Student: The target is the dihydrolipoyllysine-residue acetyltransferase component of the pyruvate dehydrogenase complex, from Pseudomonadota.

Target sequence: MHIAPPKVRDYDYALFGDVEHVPLTRVRQVVGERVTASWMTVPHVAQFDEVDLGAVEAERERLRPEAAAAGVSLSVLPFVMKACAHALHAFPDFNASLDASGSTLIRKKYCHIAFAADTPIGLLAPVIRNVDTLSPMQIAIEIDSLAKRARSCTLSPADMEGACFTVSNLGALGGTGFIPIINAPEVGILGVARAARRVVEEDGKFVSRTVLPLSLVYDHRVIDGAVGGRFLAAVREHLCPPAQPPKPA

Starting binder sequence: DEEEAVDKVIDILVDSDFSLAMAVWVEQLSKNGDEETLKRGVEWLKKRPRNIPKLRKRIKELRELAARVKNKNLKKFLKLILEIIEEAE

Predicted starting complex, target first:
């Protein structure tokens, strides 16, 4: 089946008031072409969840001296990426791509995850290779290295290719949630929005927790809602594992 | 001007089925690149053997751009690309 993009009407906007013509760079045009192709050819389904950050915050505090010694900032992103690596291993159809014919699913035996980075030439998605083999601290170091190279315009093409999955962490700019566009031919992307305080029920008690809103978007040709839900549950459980038994008083 | 030359190089690469990563890298090169960064990008291009024949079809345009551009990094990149195309047959 061939689907052509719909034509947008070409207006003489000057009839309605003053205008400015701002040419897009070729890079910006190519990005537009890629996101349009993804939107038109990949049936996007979004599922939303929230994750208690208590365990992540405790681990960040424990690792603070090591992060300081390495000269890096330790955000929630390394932990989210590690949780995604675990979930990709458990659900290999998320770590895959359809071939051009749509008849074969190519499952990848490697685990490379991209993250969004703001750069002088736009929003890029540098890739951390073999995330499944890295600790959150090692991921944080790699994020810092890639971000520095992005700001100095010294990323290599290898730094920006080969991802199996993407984490789009908008932080405060992500609002209460958002739907990222899948970076085809990947089959999934995780949006990470603004952490917020919530009153939640835990063991029959109402407590105040810091939660991280997540949006999982996937290619419905490959992933159904049950698998999407189980993937999100695996991410949540990795970020907030079951409590350890309390020590005797 | 040099912005037009950068866009034309990117256009040639995209038309030759090179990735967005290569296009972005060329854009970066026009702003801040060094010799090691240039070499890494050229070596990554060499890992795309299916694309080299398509790139060779644009060799006249690449030679014209290499002769006209003033940006030191872009000129070096274009010269290295031309070497790859000519060595590849």
């Amino acid at each position: 089946m061939h689907i052509a993009p719909p034509k947008v009407r070409d207006y003489d906007y000057a009839l309605f008031g003053d205008v400015e013509h701002v040419p897009l760079t070729r890079v910006r045009q190519v990005v537009g072409e890629r996101v349009t192709a993804s939107w038109m050819t990949v049936p996007h389904v979004a599922q939303f969840d929230e994750v208690d950050l208590g365990a992540v915050e405790a681990e960040r505090e424990r690792l603070r001296p090591e992060a300081a010694a390495a000269g890096v900032s330790l955000s929630v992103l390394p932990f989210v990426m590690k949780a995604c690596a675990h979930a990709l291993h458990a659900f290999p159809d998320f770590n895959a791509s359809l071939d051009a014919s749509g008849s074969t699913l190519i499952r990848k035996k490697y685990c490379h995850i991209a993250f969004a980075a703001d750069t002088p030439i736009g929003l890029l998605a540098p890739v951390i290779r073999n995330v499944d083999t890295l600790s959150p601290m090692q991921i944080a170091i790699e994020i810092d290295s890639l971000a520095k190279r992005a700001r100095s315009c010294t990323l290599s093409p290898a730094d920006m290719e080969g991802a199996c999955f993407t984490v789009s962490n908008l932080g405060a700019l992500g609002g209460t949630g958002f739907i990222p566009i899948i970076n085809a031919p990947e089959v999934g992307i995780l949006g990470v929005a603004r952490a917020a305080r919530r009153v939640v029920e835990e063991d029959g008690k109402f407590v105040s927790r810091t939660v991280l809103p997540l949006s999982l978007v996937y290619d419905h040709r490959v992933i159904d809602g049950a698998v999407g839900g189980r993937f999100l549950a695996a991410v949540r459980e990795h970020l907030c594992p079951p409590a350890q038994p309390p020590k005797p008083a | 001007d040099e912005e037009e030359a950068v866009d034309k190089v990117i256009d040639i690469l995209v038309d030759s089925d090179f990735s967005l990563a290569m296009a972005v890298w060329v854009e970066q090169l026009s702003k801040n690149g060094d010799e090691e960064t240039l070499k890494r990008g050229v070596e990554w291009l060499k890992k795309r053997p299916r694309n080299i024949p398509k790139l060779r079809k644009r060799i006249k345009e690449l030679r014209e751009l290499a002769a006209r551009v003033k940006n030191k990094n872009l000129k070096k990149f274009l010269k290295l690309i031309l070497e790859i195309i000519e060595e590849a047959e």

Tutor: All the structures and outcomes here are model predictions, and none has been measured in an experiment.

Student: What happens if we change the binder's alanine 21 to phenylalanine and glutamine 28 to isoleucine?

Tutor: Predicted binding is weaker, so the starting design stays. Both positions are in the binder's second helix. Phe21 touches the same target residues as alanine: Pro157, Met160 and Glu161. Gln28 hydrogen-bonds to the target backbone at Thr154 and Leu155, which isoleucine cannot do, and Ile28 just rests against Ile121 and Cys153. The binder's Ser19 also loses its hydrogen bond to Glu161. Lost polar contacts are a plausible cause, but the two swaps cannot be judged separately.

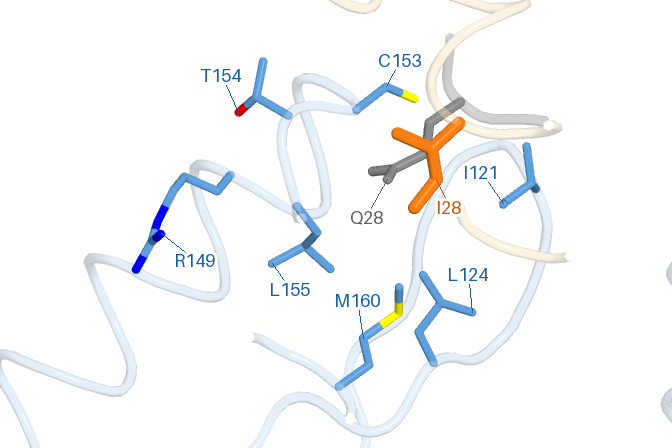
Glutamine 28 to isoleucine near the target's Ile121, Cys153, Thr154 and Leu155, with the old side chain gray, the new one orange and target residues blue. Throughout, dashed lines are the polar contacts of just the one model drawn; the text counts only contacts that most of the models share.

Student: How about threonine 37 to glutamine?

Tutor: Predicted affinity is about the same, and the swap is not kept. Thr37, in the third helix, only grazes the target's Thr154. The longer glutamine lies against that residue and hydrogen-bonds to its backbone, but the added contact brings no clear benefit.

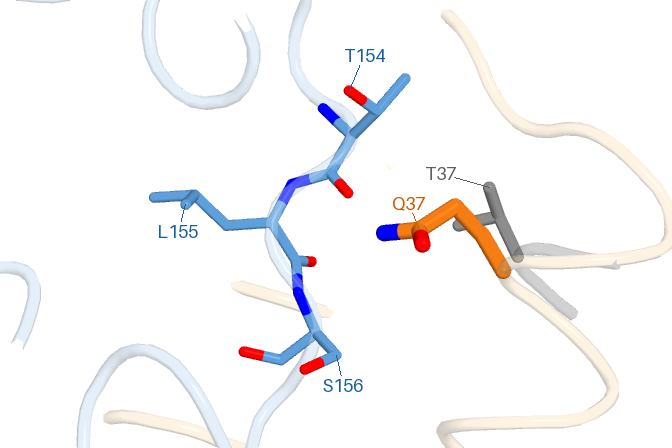
Threonine 37 to glutamine beside the target's Thr154, Leu155 and Ser156.

Student: And isoleucine 10 to serine with aspartate 11 to asparagine?

Tutor: Predicted affinity falls sharply. These first-helix residues both meet the target's Arg26, Ile10 through packing and Asp11 through a salt bridge. Ser10 still touches the arginine but offers far less nonpolar surface, and Asn11 makes a hydrogen bond without the negative charge. Either loss could matter.

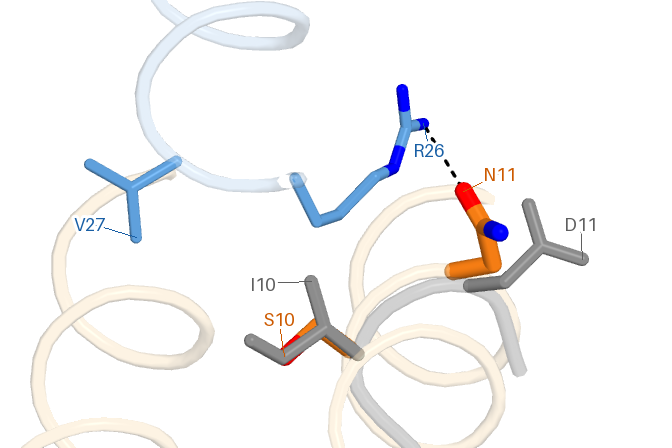
Isoleucine 10 to serine and aspartate 11 to asparagine, with the target's Arg26 and Val27.

Student: What does tryptophan 44 to tyrosine do?

Tutor: It makes predicted binding stronger, and this becomes the best design so far. From the third helix, both rings sit against the target's Pro157, Ala158 and Glu161, and both donate a hydrogen bond to Glu161. Elsewhere, the binder's Ala21 loses touch with Glu161. The smaller ring and its hydroxyl may fit more comfortably, though the contacts alone do not explain the gain.

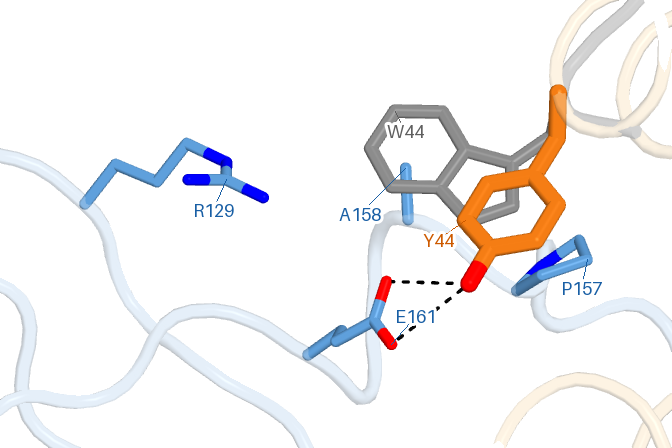
Tryptophan 44 to tyrosine beside the target's Pro157, Ala158 and Glu161.

Student: With Tyr44 in place, what about isoleucine 10 to threonine?

Tutor: Predicted affinity falls. Thr10 keeps the contact with the target's Arg26 and adds one with Val27, while the binder's Glu27 loses its contact with that valine. Threonine is branched like isoleucine, but smaller and more polar, so it may be a poorer partner for the hydrocarbon stretch of the arginine side chain.

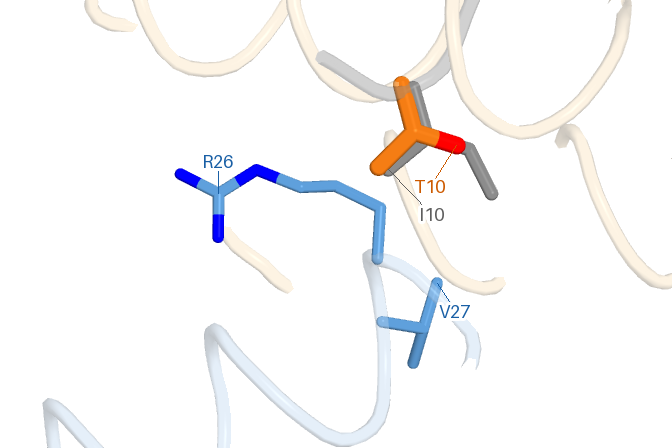
Isoleucine 10 to threonine next to the target's Arg26 and Val27.

Student: How does threonine 37 to glutamine fare in the Tyr44 design?

Tutor: There is no clear change in predicted binding, so Thr37 stays. Here threonine already rests against the target's Thr154. Glutamine preserves that contact and adds a hydrogen bond to the backbone of Cys153, which apparently is not enough to set it apart.

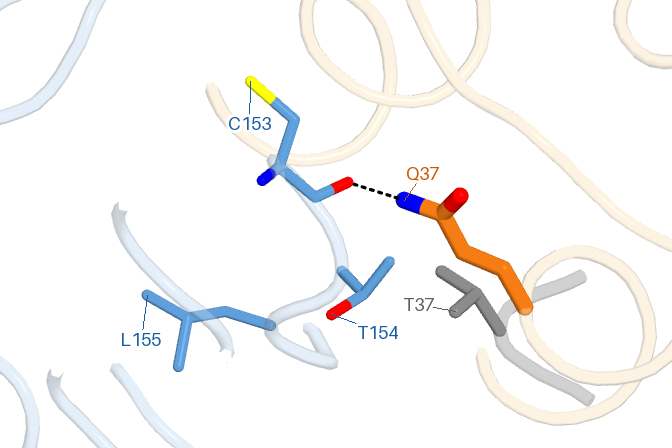
Threonine 37 to glutamine with the target's Cys153, Thr154 and Leu155.

Student: Suppose we change aspartate 7 to glutamate and aspartate 11 to methionine.

Tutor: Predicted binding is much weaker. Both new first-helix residues touch the target's Arg26, but Asp7's hydrogen bond to its backbone and Asp11's salt bridge are gone. Contact alone seems a poor substitute for polar interactions here. This is also the second sharp drop when position 11 loses its charge, though each comes with another swap.

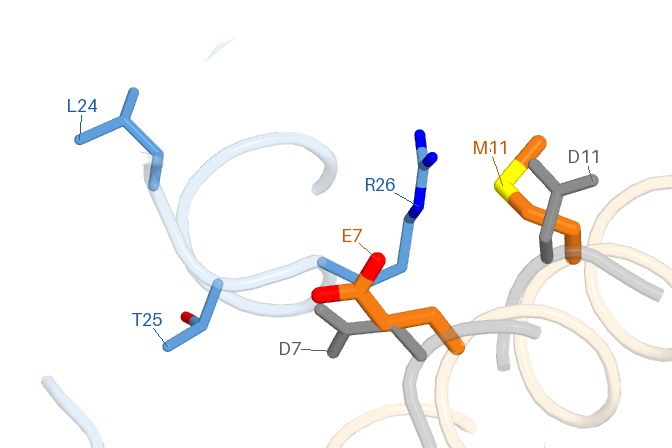
Aspartate 7 to glutamate and aspartate 11 to methionine near the target's Leu24, Thr25 and Arg26.

Student: What about glycine 41 to alanine?

Tutor: The result is weaker predicted binding. Gly41, in the third helix, only brushes the target's Pro157, and alanine makes no consistent target contact. The binder's Gln28 also stops packing against Leu155. Alanine usually suits a helix better than glycine, but here even a methyl group may disturb how the helices settle against the target.

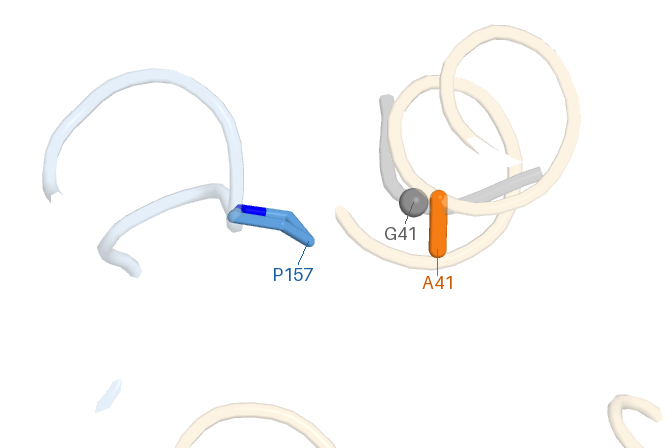
Glycine 41 to alanine near the target's Pro157.

Student: And serine 19 to arginine together with asparagine 32 to aspartate?

Tutor: Predicted affinity falls a long way. These residues sit in the loops at either end of the second helix. Ser19 hydrogen-bonds to the target's Glu161, whereas Arg19 brings a positive charge close to the target's Arg34. Asn32 hydrogen-bonds to the backbone of Ser152, while Asp32, which lacks the amide donor, hardly reaches Ser152 or Cys153. The lost bonds and the likely repulsion could all contribute.

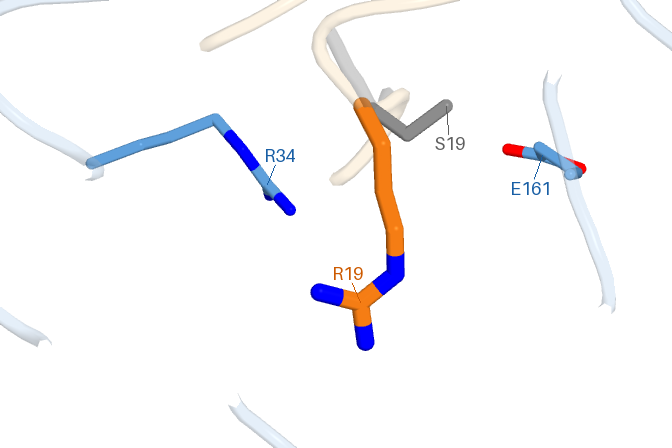
Serine 19 to arginine with the target's Arg34 and Glu161.

Student: What comes of valine 24 to isoleucine and tryptophan 25 to phenylalanine?

Tutor: Predicted affinity rises, and the best design so far now carries both swaps along with Tyr44. These second-helix residues keep their target partners: Leu124 and Met160 for position 24, Ser156 and Pro157 for position 25. A slightly larger aliphatic group beside a smaller ring may match this largely nonpolar surface better, but neither swap can take the credit alone.

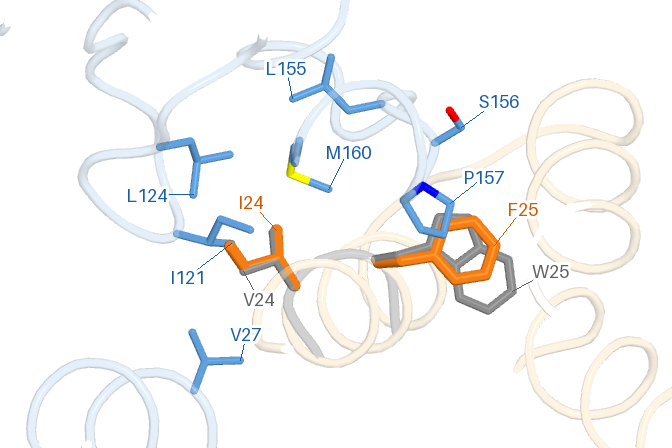
Valine 24 to isoleucine and tryptophan 25 to phenylalanine, with the target's Leu124, Ser156, Pro157 and Met160.

Student: From there, what about arginine 40 to asparagine and glycine 41 to aspartate?

Tutor: That design has weaker predicted binding. Although the third helix's Arg40 lies near the target's positive Arg149, it forms a salt bridge with Asp159 and a hydrogen bond with Ser156. Asn40 has no lasting target contact. Asp41 does reach Ser156 and Pro157, but the binder's Thr37 loses its hold on Thr154, and Leu20 its contact with the target's Arg34. Losing the arginine or filling the space at glycine could be responsible.

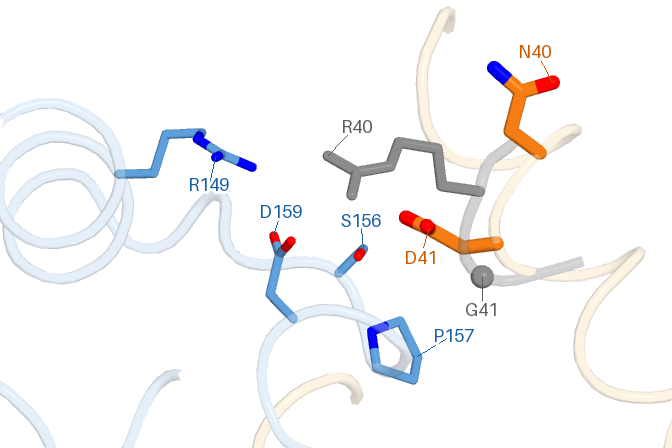
Arginine 40 to asparagine and glycine 41 to aspartate among the target's Arg149, Ser156, Pro157 and Asp159.

Student: How about aspartate 7 to proline with valine 14 to alanine?

Tutor: Predicted affinity drops. Pro7 still touches the target's Arg26 but cannot make aspartate's hydrogen bond to its backbone, and proline may strain the first helix. Further along that helix, Val14 lightly contacts Arg26 and Val30, while alanine falls short. The binder's Arg40 also loses its bonds to Ser156 and Asp159, so the cause may not be purely local.

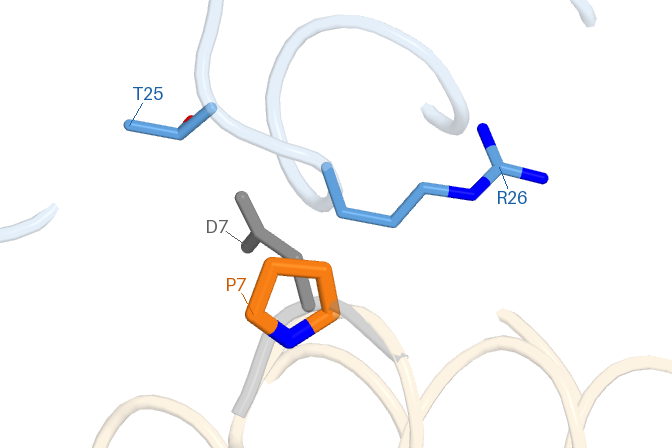
Aspartate 7 to proline beside the target's Thr25 and Arg26.

Student: What if only aspartate 11 changes, to glutamate?

Tutor: Predicted binding is essentially unchanged, and Asp11 stays. The longer Glu11 gives up the salt bridge and makes only marginal contact with the target's Arg26. That particular bridge therefore seems dispensable. Given the asparagine and methionine designs, a negative charge nearby may be what counts, although their accompanying swaps could also explain those drops.

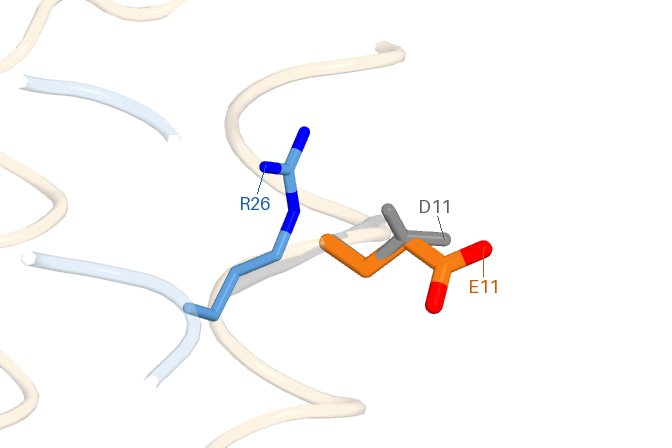
Aspartate 11 to glutamate with the target's Arg26.

Student: And isoleucine 10 to tyrosine?

Tutor: Predicted binding becomes far weaker. The ring extends beyond the target's Arg26 to Val27 and Val30, but the binder loses two hydrogen bonds to the target backbone, from Asp7 to Arg26 and from Thr37 to Thr154. The extra bulk may shift the binder. Together with serine and threonine, this suggests that position 10 suits a medium-sized nonpolar residue.

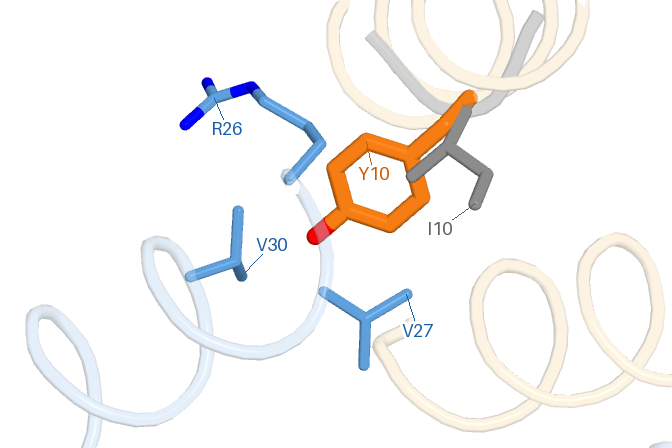
Isoleucine 10 to tyrosine against the target's Arg26, Val27 and Val30.

Student: What about glutamate 27 to tyrosine and arginine 48 to lysine?

Tutor: Predicted affinity holds roughly level, and neither swap is kept. In the second helix, Tyr27 meets the target's Val27 and Ile121 just as glutamate does, while the binder's Lys31 loses contact with Ile121. The loop residue Arg48 has a salt bridge to Glu161, which Lys48 scarcely reaches. Both positions may be tolerant, or a gain may be cancelling a loss.

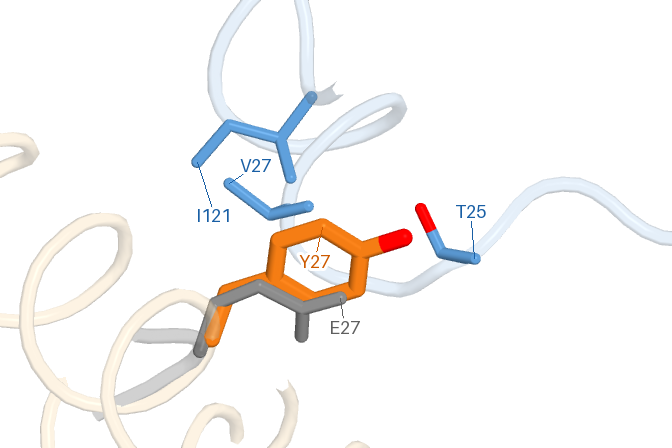
Glutamate 27 to tyrosine near the target's Thr25, Val27 and Ile121.

Student: How does glutamine 28 to histidine do?

Tutor: It leaves predicted binding about where it was, so Gln28 stays. Histidine retains the packing against the target's Cys153 and Leu155 and the hydrogen bond to Leu155's backbone, losing the one to Thr154. The earlier isoleucine makes neither bond, so one may be enough, though that design also carries Phe21.

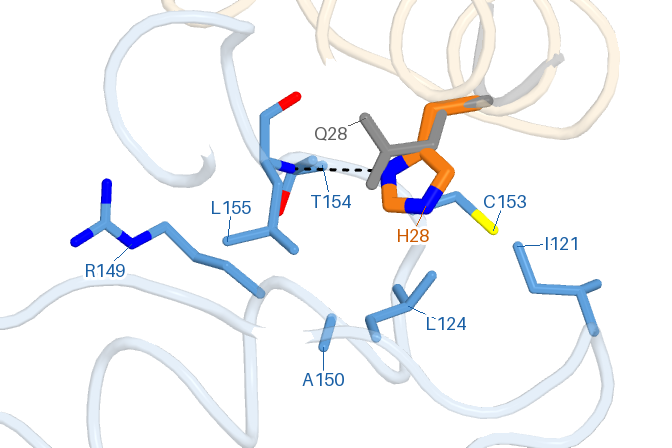
Glutamine 28 to histidine beside the target's Cys153, Thr154 and Leu155.

Student: And threonine 37 to glutamine, now with Ile24, Phe25 and Tyr44 present?

Tutor: Predicted affinity rises, and the swap is kept. Thr37 touches the target's Thr154 and hydrogen-bonds to its backbone. Gln37 instead bonds to the backbone at both Cys153 and Leu155, and packs against Thr154 and Leu155. The binder's Asp34 also gains contact with Thr154, while Phe25 loses Ser156. Since this swap makes no clear difference in two earlier designs, the changes at 24 and 25 may help glutamine reach the loop in a better way.

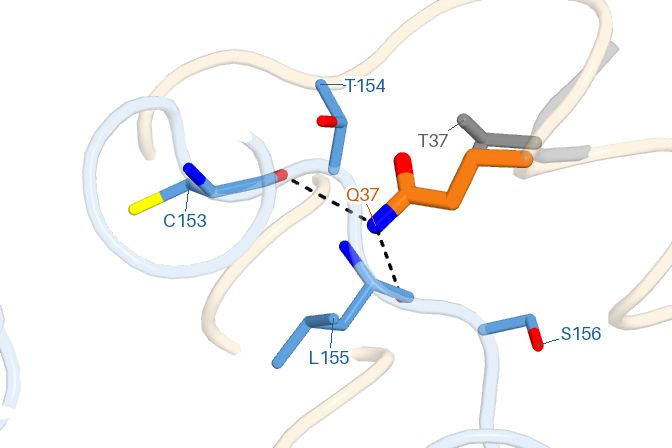
Threonine 37 to glutamine along the target's Cys153, Thr154, Leu155 and Ser156.

Student: Which design is best overall?

Tutor: That one, with Ile24, Phe25, Gln37 and Tyr44. Its predicted binding is much stronger than the starting design's, and the interface is modelled with confidence.

Final binder sequence: DEEEAVDKVIDILVDSDFSLAMAIFVEQLSKNGDEEQLKRGVEYLKKRPRNIPKLRKRIKELRELAARVKNKNLKKFLKLILEIIEEAE

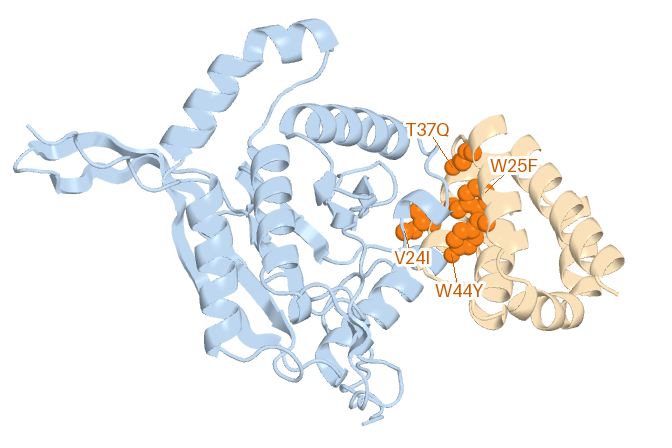
The whole final complex, with the target pale blue, the binder pale orange and side chains that differ from the start as orange spheres.

Student: So what does this target want from a binder?

Tutor: The predictions favor a nonpolar center with well-placed polar groups around it. The binder's Leu20 covers the target's Val30 and Val31, while Ala21, Met22, Ile24 and Phe25 cover Leu124, Pro157 and Met160. At the target's Arg26, they favor Asp7, a medium-sized nonpolar residue such as Ile10, and an acid at position 11.

The target loop from Ser152 to Leu155 offers backbone hydrogen bonds, which suit the binder's Asn32, glutamine or histidine at 28 and, in the right surroundings, Gln37. The target's Glu161 takes hydrogen bonds from Ser19 and Tyr44, with tyrosine preferred to tryptophan, and Asp159 pairs with the binder's Arg40.

The predictions argue against small polar or bulky residues at binder position 10, and against adding a side chain at Gly41. Less certainly, because the swaps come in pairs, they also discourage removing the charge at 11, giving up hydrogen bonds at 7, 28 or 32, and placing a positive charge at 19, near the target's Arg34.